Biochemist: Our starting design is a 70-residue minibinder against a TIGR01459 family HAD-type hydrolase from Alphaproteobacteria, possibly just one domain of it.

Target: MHELSSRYPVWFCDIWGVVHDGHTPNPATSDTLSRHRANGGIVILVTNSPRSNVGVEKQIAAIGVPRATHDAIVTSGDVTRTLIEEHGGGRIFHLGPERDHSIFEGLDVQRVPLDDAKAVLCTGLFNDRTETPDDYRELLASIKSRDLEMICANPDKIVRIGSRILFCAGALADAYQGSAARF

Starting binder: FSFSNSFSSHSLLKRMFKRAFKRFGLEIDSEDELEKIAKAFKESKKKGKDGKSIFMIDPDGDVKILFISR

Co-folded model of the target and the binder:
């Protein structure tokens, strides 16, 4: 362990299914990551979540992931905010649940209805516990008919929570591309 | 300027690594290095039986994967 910590000072670890299972932290992972940091190493948690690093920090703390496991969290949400800023602002339709609205905080963009939008930000299904990508066929067709680009803030297609499979934004992005060929 | 609607998991993962490397002072920012690292990380997630791995990167961009046993 000490040799690995010395040779490889920076460790990256995915969160979901590695650090916790959605309900309980993984004790072996937590011990390993905490020991690396105790030896002077750096641990960076990485996730495809559309939430900010602050939001994910609160989420994993609530699950019981010890703060000692990591130095930082880098999220798809953080990167997506940078991409939106590089886009130069504008009028964006948010395809996703209200809990993801914080991705827009501090950005020089307007969240608008689809009819007024110049681009779409997809963070997930409106209710991922009850819906599937098939429920979005008409909405996605409407978006495509307007020739709008879709920024996908969670490229995962599914997440497994216990025995359940929930669809993520990536599944909607795939369905969107499938509804109109990009070739 | 237009966004491609091909924001793949791979592209976002490269940007996430680049952001992390920059924050912690690692000079790993070439597209070839980021591509290699992102591909290795994504494949390690798919190939692990229980999916529990730690992705270790040295300052030269060389990758080692530690599999956490149950």
């Amino acid at each position: 362990m000490h040799e690995l910590s010395s040779r490889y000072p920076v460790w990256f670890c995915d969160i979901w299914g590695v650090v916790h299972d959605g309900h309980t932290p993984n004790p072996a992972t937590s011990d390993t990551l905490s020991r690396h940091r105790a030896n002077g190493g750096i641990v960076i948690l990485v996730t495809n979540s559309p939430r900010s690093n602050v939001g994910v920090e609160k989420q994993i703390a609530a699950i019981g992931v010890p703060r000692a496991t990591h130095d930082a969290i880098v999220t798809s949400g953080d990167v997506t905010r940078t991409l939106i800023e590089e886009h130069g602002g504008g009028r964006i339709f948010h395809l996703g649940p209200e809990r993801d609205h914080s991705i827009f905080e501090g950005l020089d963009v307007q969240r608008v209805p689809l009819d007024d939008a110049k681009a779409v930000l997809c963070t997930g299904l409106f209710n991922d516990r009850t819906e599937t990508p098939d429920d979005y066929r008409e909405l996605l067709a409407s978006i495509k008919s307007r020739d709008l680009e879709m920024i996908c803030a969670n490229p995962d297609k599914i997440v497994r929570i216990g025995s359940r499979i929930l669809f993520c934004a990536g599944a909607l992005a795939d369905a969107y591309q499938g509804s109109a060929a990009r070739f | 300027f237009s966004f491609s609607n091909s924001f793949s998991s791979h592209s976002l993962l490269k940007r996430m690594f680049k952001r992390a490397f920059k924050r912690f002072g690692l000079e790993i920012d070439s597209e070839d290095e980021l591509e290699k690292i992102a591909k290795a990380f994504k494949e390690s997630k798919k190939k692990g039986k229980d999916g529990k791995s730690i992705f270790m990167i040295d300052p030269d961009g060389d990758v080692k994967i530690l599999f956490i046993s149950r």

How does it sit?

Structural biologist: The structures and binding effects here are a model's predictions, presumably reasonable but not measured. The binder's first strand pairs with the target backbone at V10 and F12. Its first helix lays M16, F17, A20, F21 and F24 across a hydrophobic surface that includes target F12, I44, V74 and V79. Binder F3 and F7 reach target I151 from a loop, and the second helix meets target D14.

Biochemist: The first step is F55L, in the first strand, where F55 packs against target F12. Does it help, hurt or do neither?

Structural biologist: It is predicted to help greatly, and becomes the template for further mutations. L55 keeps the backbone hydrogen bond to target F12 but loses the packing here, while binder L66 gains target W11. A smaller side chain may let the strands settle better.

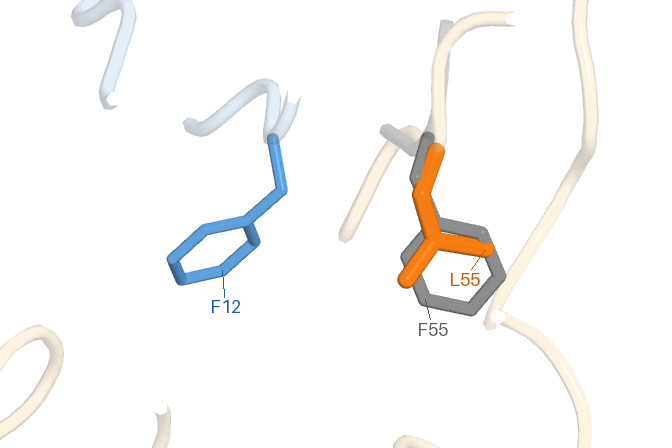
F55L beside target F12, with the old side chain gray, the new one orange and the target blue. These views use one predicted model apiece and draw its polar contacts as dashes; a bond that most other predictions lack is treated as absent in the text.

Biochemist: In the first helix, L13 has no steady target contact and A20 rests on target F12 and I44. Do L13M and A20G together raise, lower or preserve binding?

Structural biologist: They raise predicted binding, and both join the template. M13 still lacks a steady contact and G20 only grazes the surface, but binder R19 gains target V74 and D78. Losing the methyl may let the helix sit closer, though neither mutation can take the credit alone.

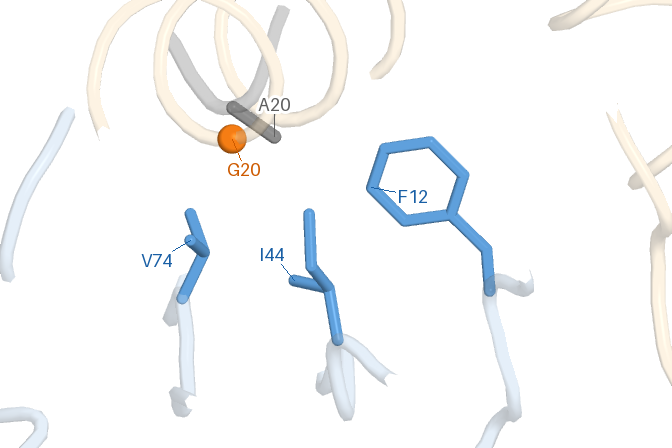
A20G with target F12, I44 and V74.

Biochemist: Binder S9 starts that helix, touching target P155. Does S9R weaken or strengthen the grip?

Structural biologist: Neither, the modelled grip is essentially unchanged, so S9 stays. Arginine hydrogen-bonds to the backbone of target P155 and G170 and forms a salt bridge with D174. The cost of ordering and desolvating it may cancel those gains.

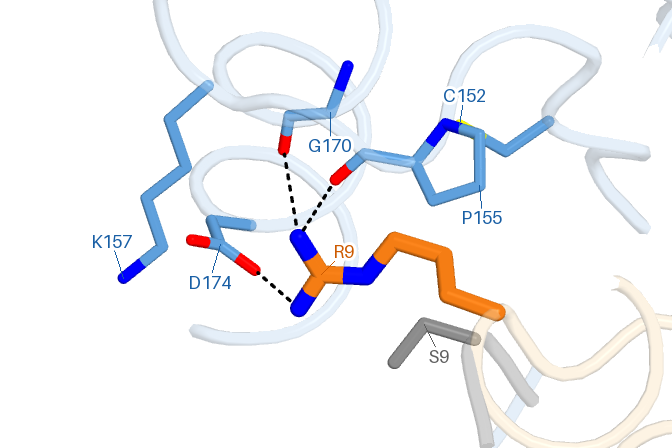
S9R with target C152, P155, G170 and D174.

Biochemist: How does S8R alter the interaction? That loop serine has no steady partner on the target.

Structural biologist: The computed interaction is diminished, and the template stands. Arginine finds no steady partner either, so the contacts leave the drop unexplained.

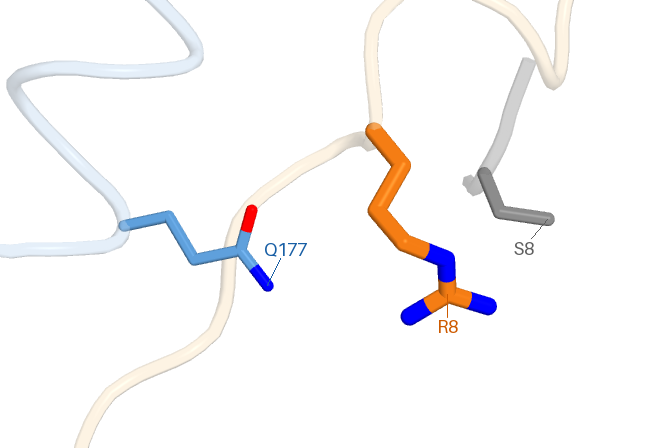
S8R near target Q177.

Biochemist: How would you rate I57V? This strand residue packs against target V10 and F12.

Structural biologist: Neutral in the prediction, so it is not adopted here. Valine loses the packing against target V10 but keeps the backbone bond to it and the contact with F12, which may be what matters.

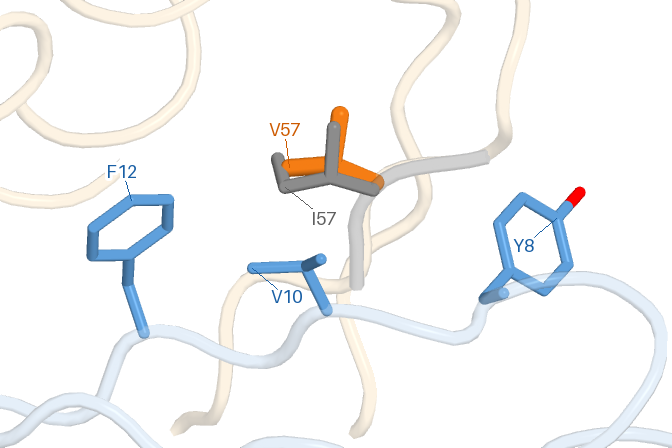
I57V with target Y8, V10 and F12.

Biochemist: Binder I54 touches target W11, C13 and L33; binder M56 touches target L4, Y8 and W11; and binder P59 meets target P9. Do I54E, M56I and P59A raise, lower or preserve binding?

Structural biologist: They lower predicted binding sharply and are dropped. The binder can no longer be placed reliably. Putting glutamate in a hydrophobic site is a plausible cause, but the three effects cannot be separated.

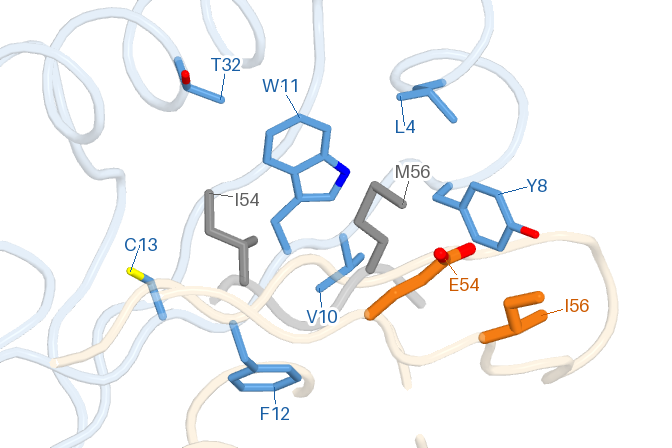
I54E and M56I, laid onto the earlier design's pose, with target L4, Y8, W11 and C13.

Biochemist: On the second strand, K64 lies against target Y8. Does K64L tighten or loosen the grip?

Structural biologist: It loosens the predicted grip considerably, so lysine stays. Leucine still touches target Y8, but binder I57 loses its packing with target V10, and binder L66 loses target W11. The strands may sit less well, though that hardly explains so large a drop.

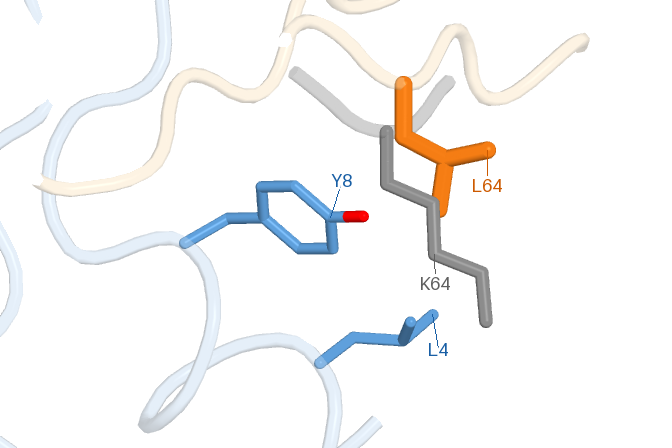
K64L with target L4 and Y8.

Biochemist: Binder M16 covers target V74, T75, S76 and V79, binder G20 skims the surface, and binder K52 touches target V18. What do M16Q, G20H and K52E do to the interaction?

Structural biologist: They are expected to diminish it, and none is kept. Q16 retains only target V74, H20 presses on target I44 and V74, and E52 adds a hydrogen bond to target N26. Lost hydrophobic packing or added bulk under the helix could outweigh that bond.

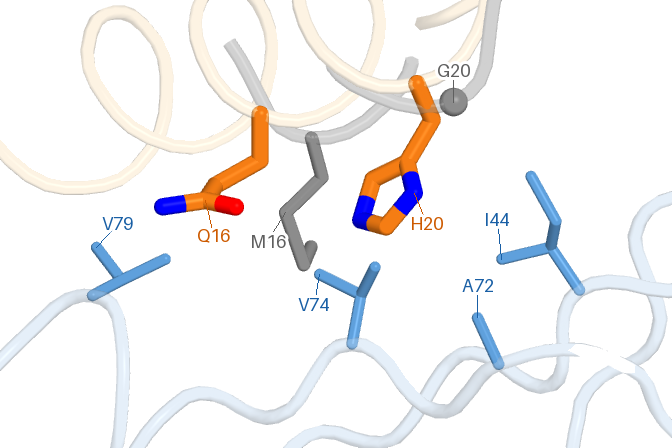
M16Q and G20H with target I44, A72, V74 and V79, the old binder laid onto the new pose.

Biochemist: Binder R15 lies on target V79 and L83 and pairs with E86. Binder F41 meets target D14 and V46, and binder I54 sits by target W11, C13 and L33. Do R15E, F41I and I54M help or hurt?

Structural biologist: They hurt predicted binding badly, leaving no dependable pose, and the template stands. E15 might repel target E86, although either hydrophobic replacement could also fit poorly.

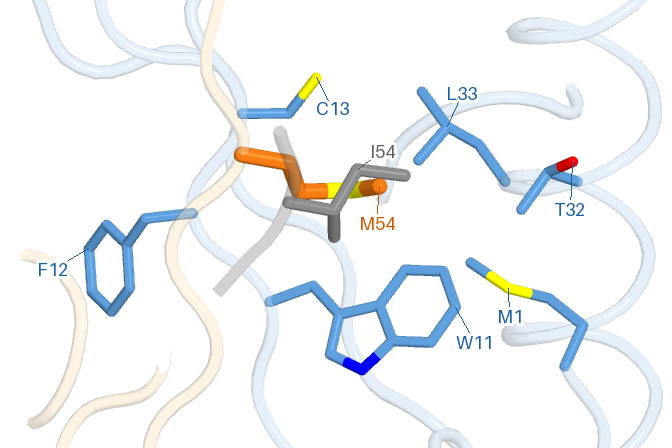
I54M with target W11, C13, T32 and L33.

Biochemist: Take F41Y, at that same site by target D14 and V46, with L66G, where leucine touches target W11. Does binding rise, fall or hold?

Structural biologist: Predicted binding holds, and neither is adopted. Y41 hydrogen-bonds to target D14, while G66 has no lasting contact. A gain may offset a loss, or both may matter little.

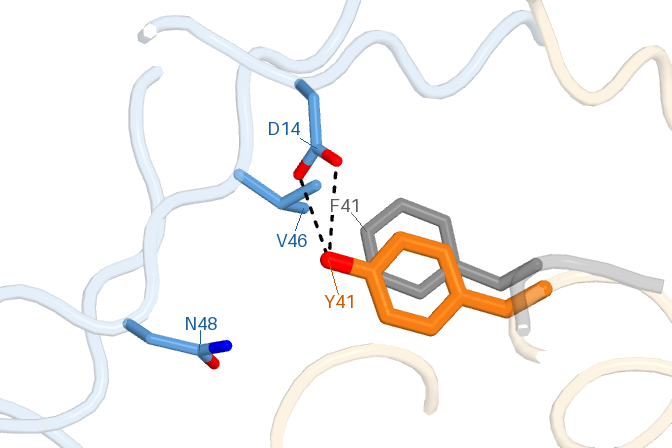
F41Y with target D14, V46 and N48.

Biochemist: Binder G20 only brushes target F12, I44 and V74. Does G20I weaken or strengthen the grip?

Structural biologist: It weakens the modelled grip greatly, so glycine stays. Isoleucine packs against those residues, but binder R15, M16 and R19 lose target V79, T75 and V74, respectively. The branched side chain probably props the helix away from the surface.

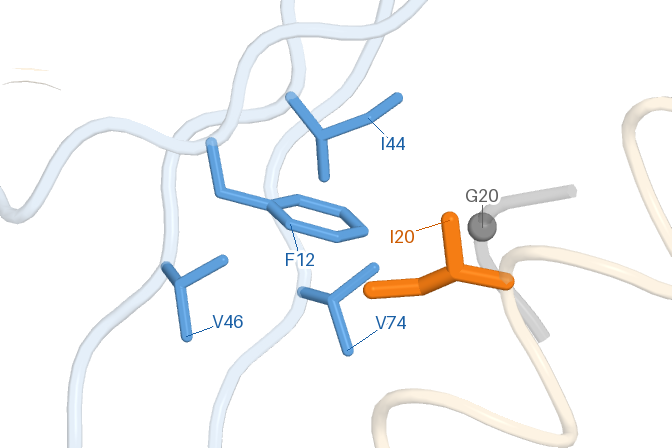
G20I with target F12, I44, V46 and V74.

Biochemist: Binder L12 touches target S76, V79 and P155; binder R19 meets target V74, D78 and T82; and binder I57 rests on target V10 and F12. How do L12M, R19K and I57V alter the interaction?

Structural biologist: The predicted interaction is enhanced, and all three enter the template. M12 and K19 keep the same partners, V57 again loses its packing with target V10, and salt bridges to target E86 and D156 disappear. The contacts don't explain the gain. Since I57V alone is neutral, a subtler fit of the helix may be responsible.

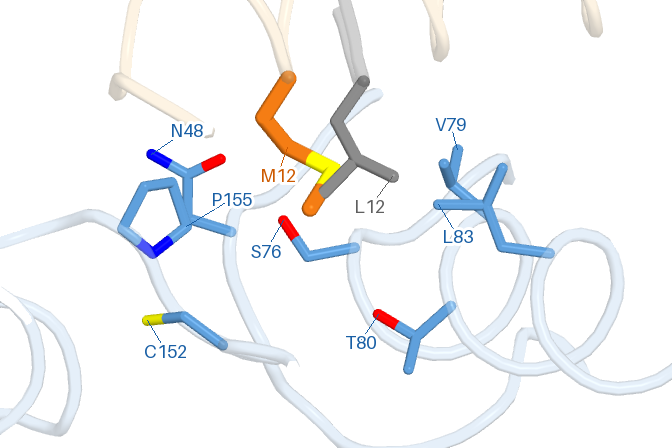
L12M with target S76, V79, L83 and P155.

Biochemist: How does M56L rate? The methionine lies against target L4, Y8 and W11.

Structural biologist: It is computed to be neutral, so M56 remains. Leucine reaches the same residues, suggesting that either hydrophobic side chain suits this patch.

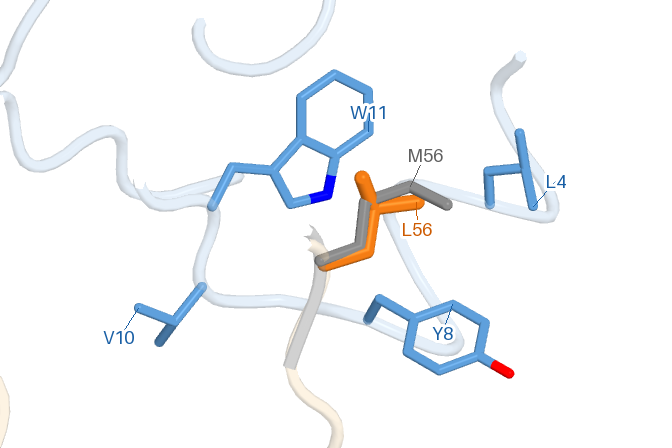
M56L with target L4, Y8, V10 and W11.

Biochemist: Binder F3 contacts target H87, E149 and I151, binder F21 covers target V10 and F12, and binder R23 grazes target A72. Do F3L, F21K and R23K raise, lower or preserve binding?

Structural biologist: They lower expected binding and are set aside. L3 makes only glancing contact and loses the backbone bond to target E149. K21 keeps target F12 but loses V10, and K23 remains peripheral. Losing either aromatic ring seems likelier to matter than exchanging one positive residue for another.

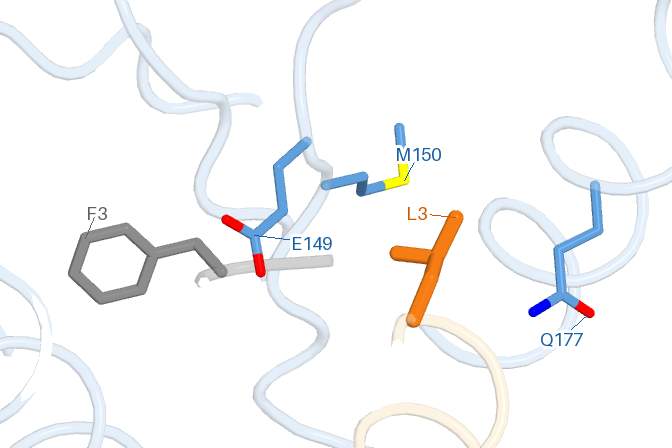
F3L with target E149, M150 and Q177, the old binder laid onto the new pose.

Biochemist: On this template, S9 still touches target P155. Does S9R change the grip now?

Structural biologist: The predicted grip is essentially unchanged, and serine stays. This time arginine forms its salt bridge with target D156. The switch of partner suggests that it has no strongly preferred site.

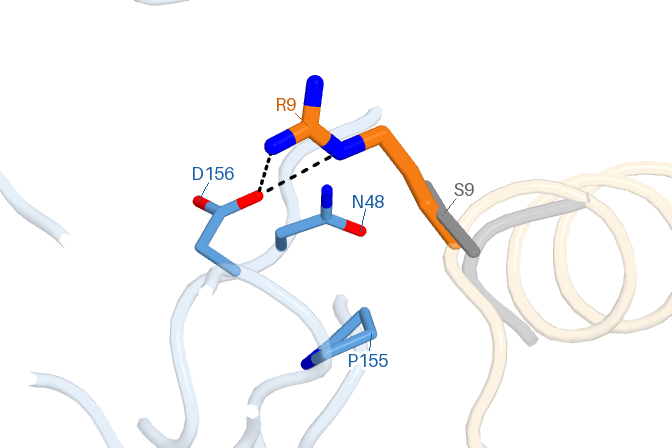
S9R with target N48, P155 and D156.

Biochemist: In the first helix, F17 packs against target F12. What does F17K do to the interaction?

Structural biologist: The modelled interaction is greatly diminished, so F17 stays. Lysine makes no steady contact, the binder shifts, and its S9 and M12 lose target P155. The ring probably anchors the helix on a surface poorly suited to a charge.

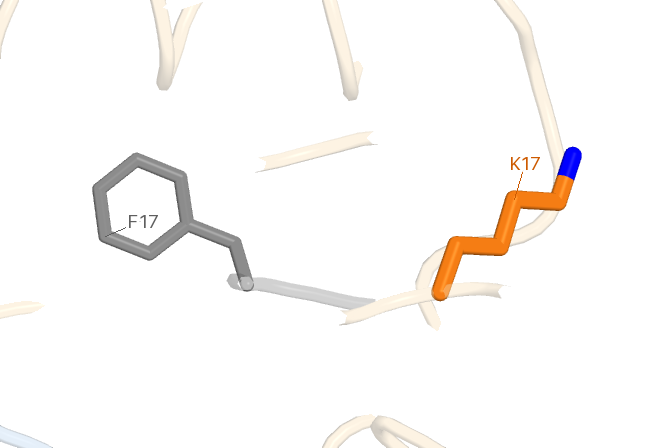
F17K, the old binder laid onto the new pose, with no target residue close enough to be drawn.

Biochemist: Binder S8 now lightly touches target P155. Is S8R helpful, harmful or neutral here?

Structural biologist: Neutral by prediction, so the template stands. Arginine packs against target A173 and forms a salt bridge with D174. Those contacts may offset whatever penalty it carries on the earlier template.

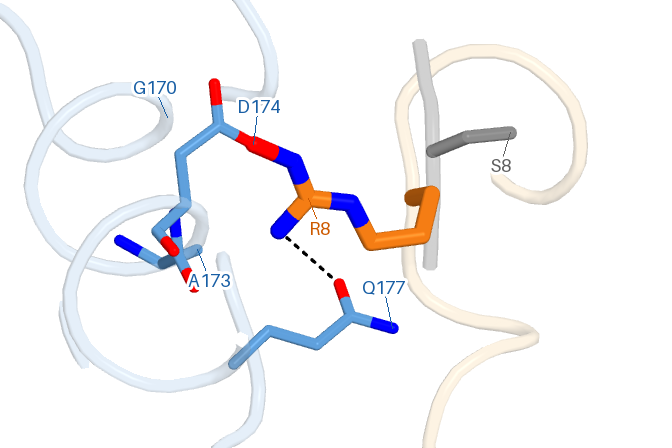
S8R with target G170, A173, D174 and Q177.

Biochemist: Which design comes out best overall?

Structural biologist: The one carrying L12M, L13M, R19K, A20G, F55L and I57V. It is predicted to bind far better than the start, with a confidently modelled interface.

Final binder: FSFSNSFSSHSMMKRMFKKGFKRFGLEIDSEDELEKIAKAFKESKKKGKDGKSILMVDPDGDVKILFISR

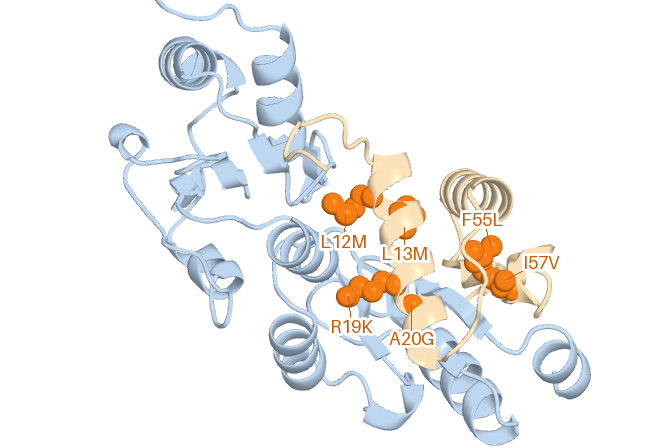
The whole final complex, with the target pale blue, the binder pale orange and side chains that differ from the start as orange spheres.

Biochemist: So what does this target want from a binder?

Structural biologist: The predictions favor a hydrophobic helix face beside a paired strand. On the helix, M12 and M16 cover the region around target V79, F17 and F21 meet target F12, and F24 lies on target I42 and I44. Binder position 20 is best kept tiny, while the long side chains of R15 and K19 add packing. In the loop, binder F3 and F7 supply aromatic rings against target I151.

On the strand, the predictions favor aliphatic residues at 55 and 57, bonded through the backbone to target F12 and V10, with leucine preferred to phenylalanine at 55. They also favor hydrophobic residues at binder 54 and 56 around target W11, and lysine over leucine at binder 64. They argue against bulk at 20 and charges in place of the hydrophobic anchors, and they give no reward for extra salt bridges from binder 8 or 9.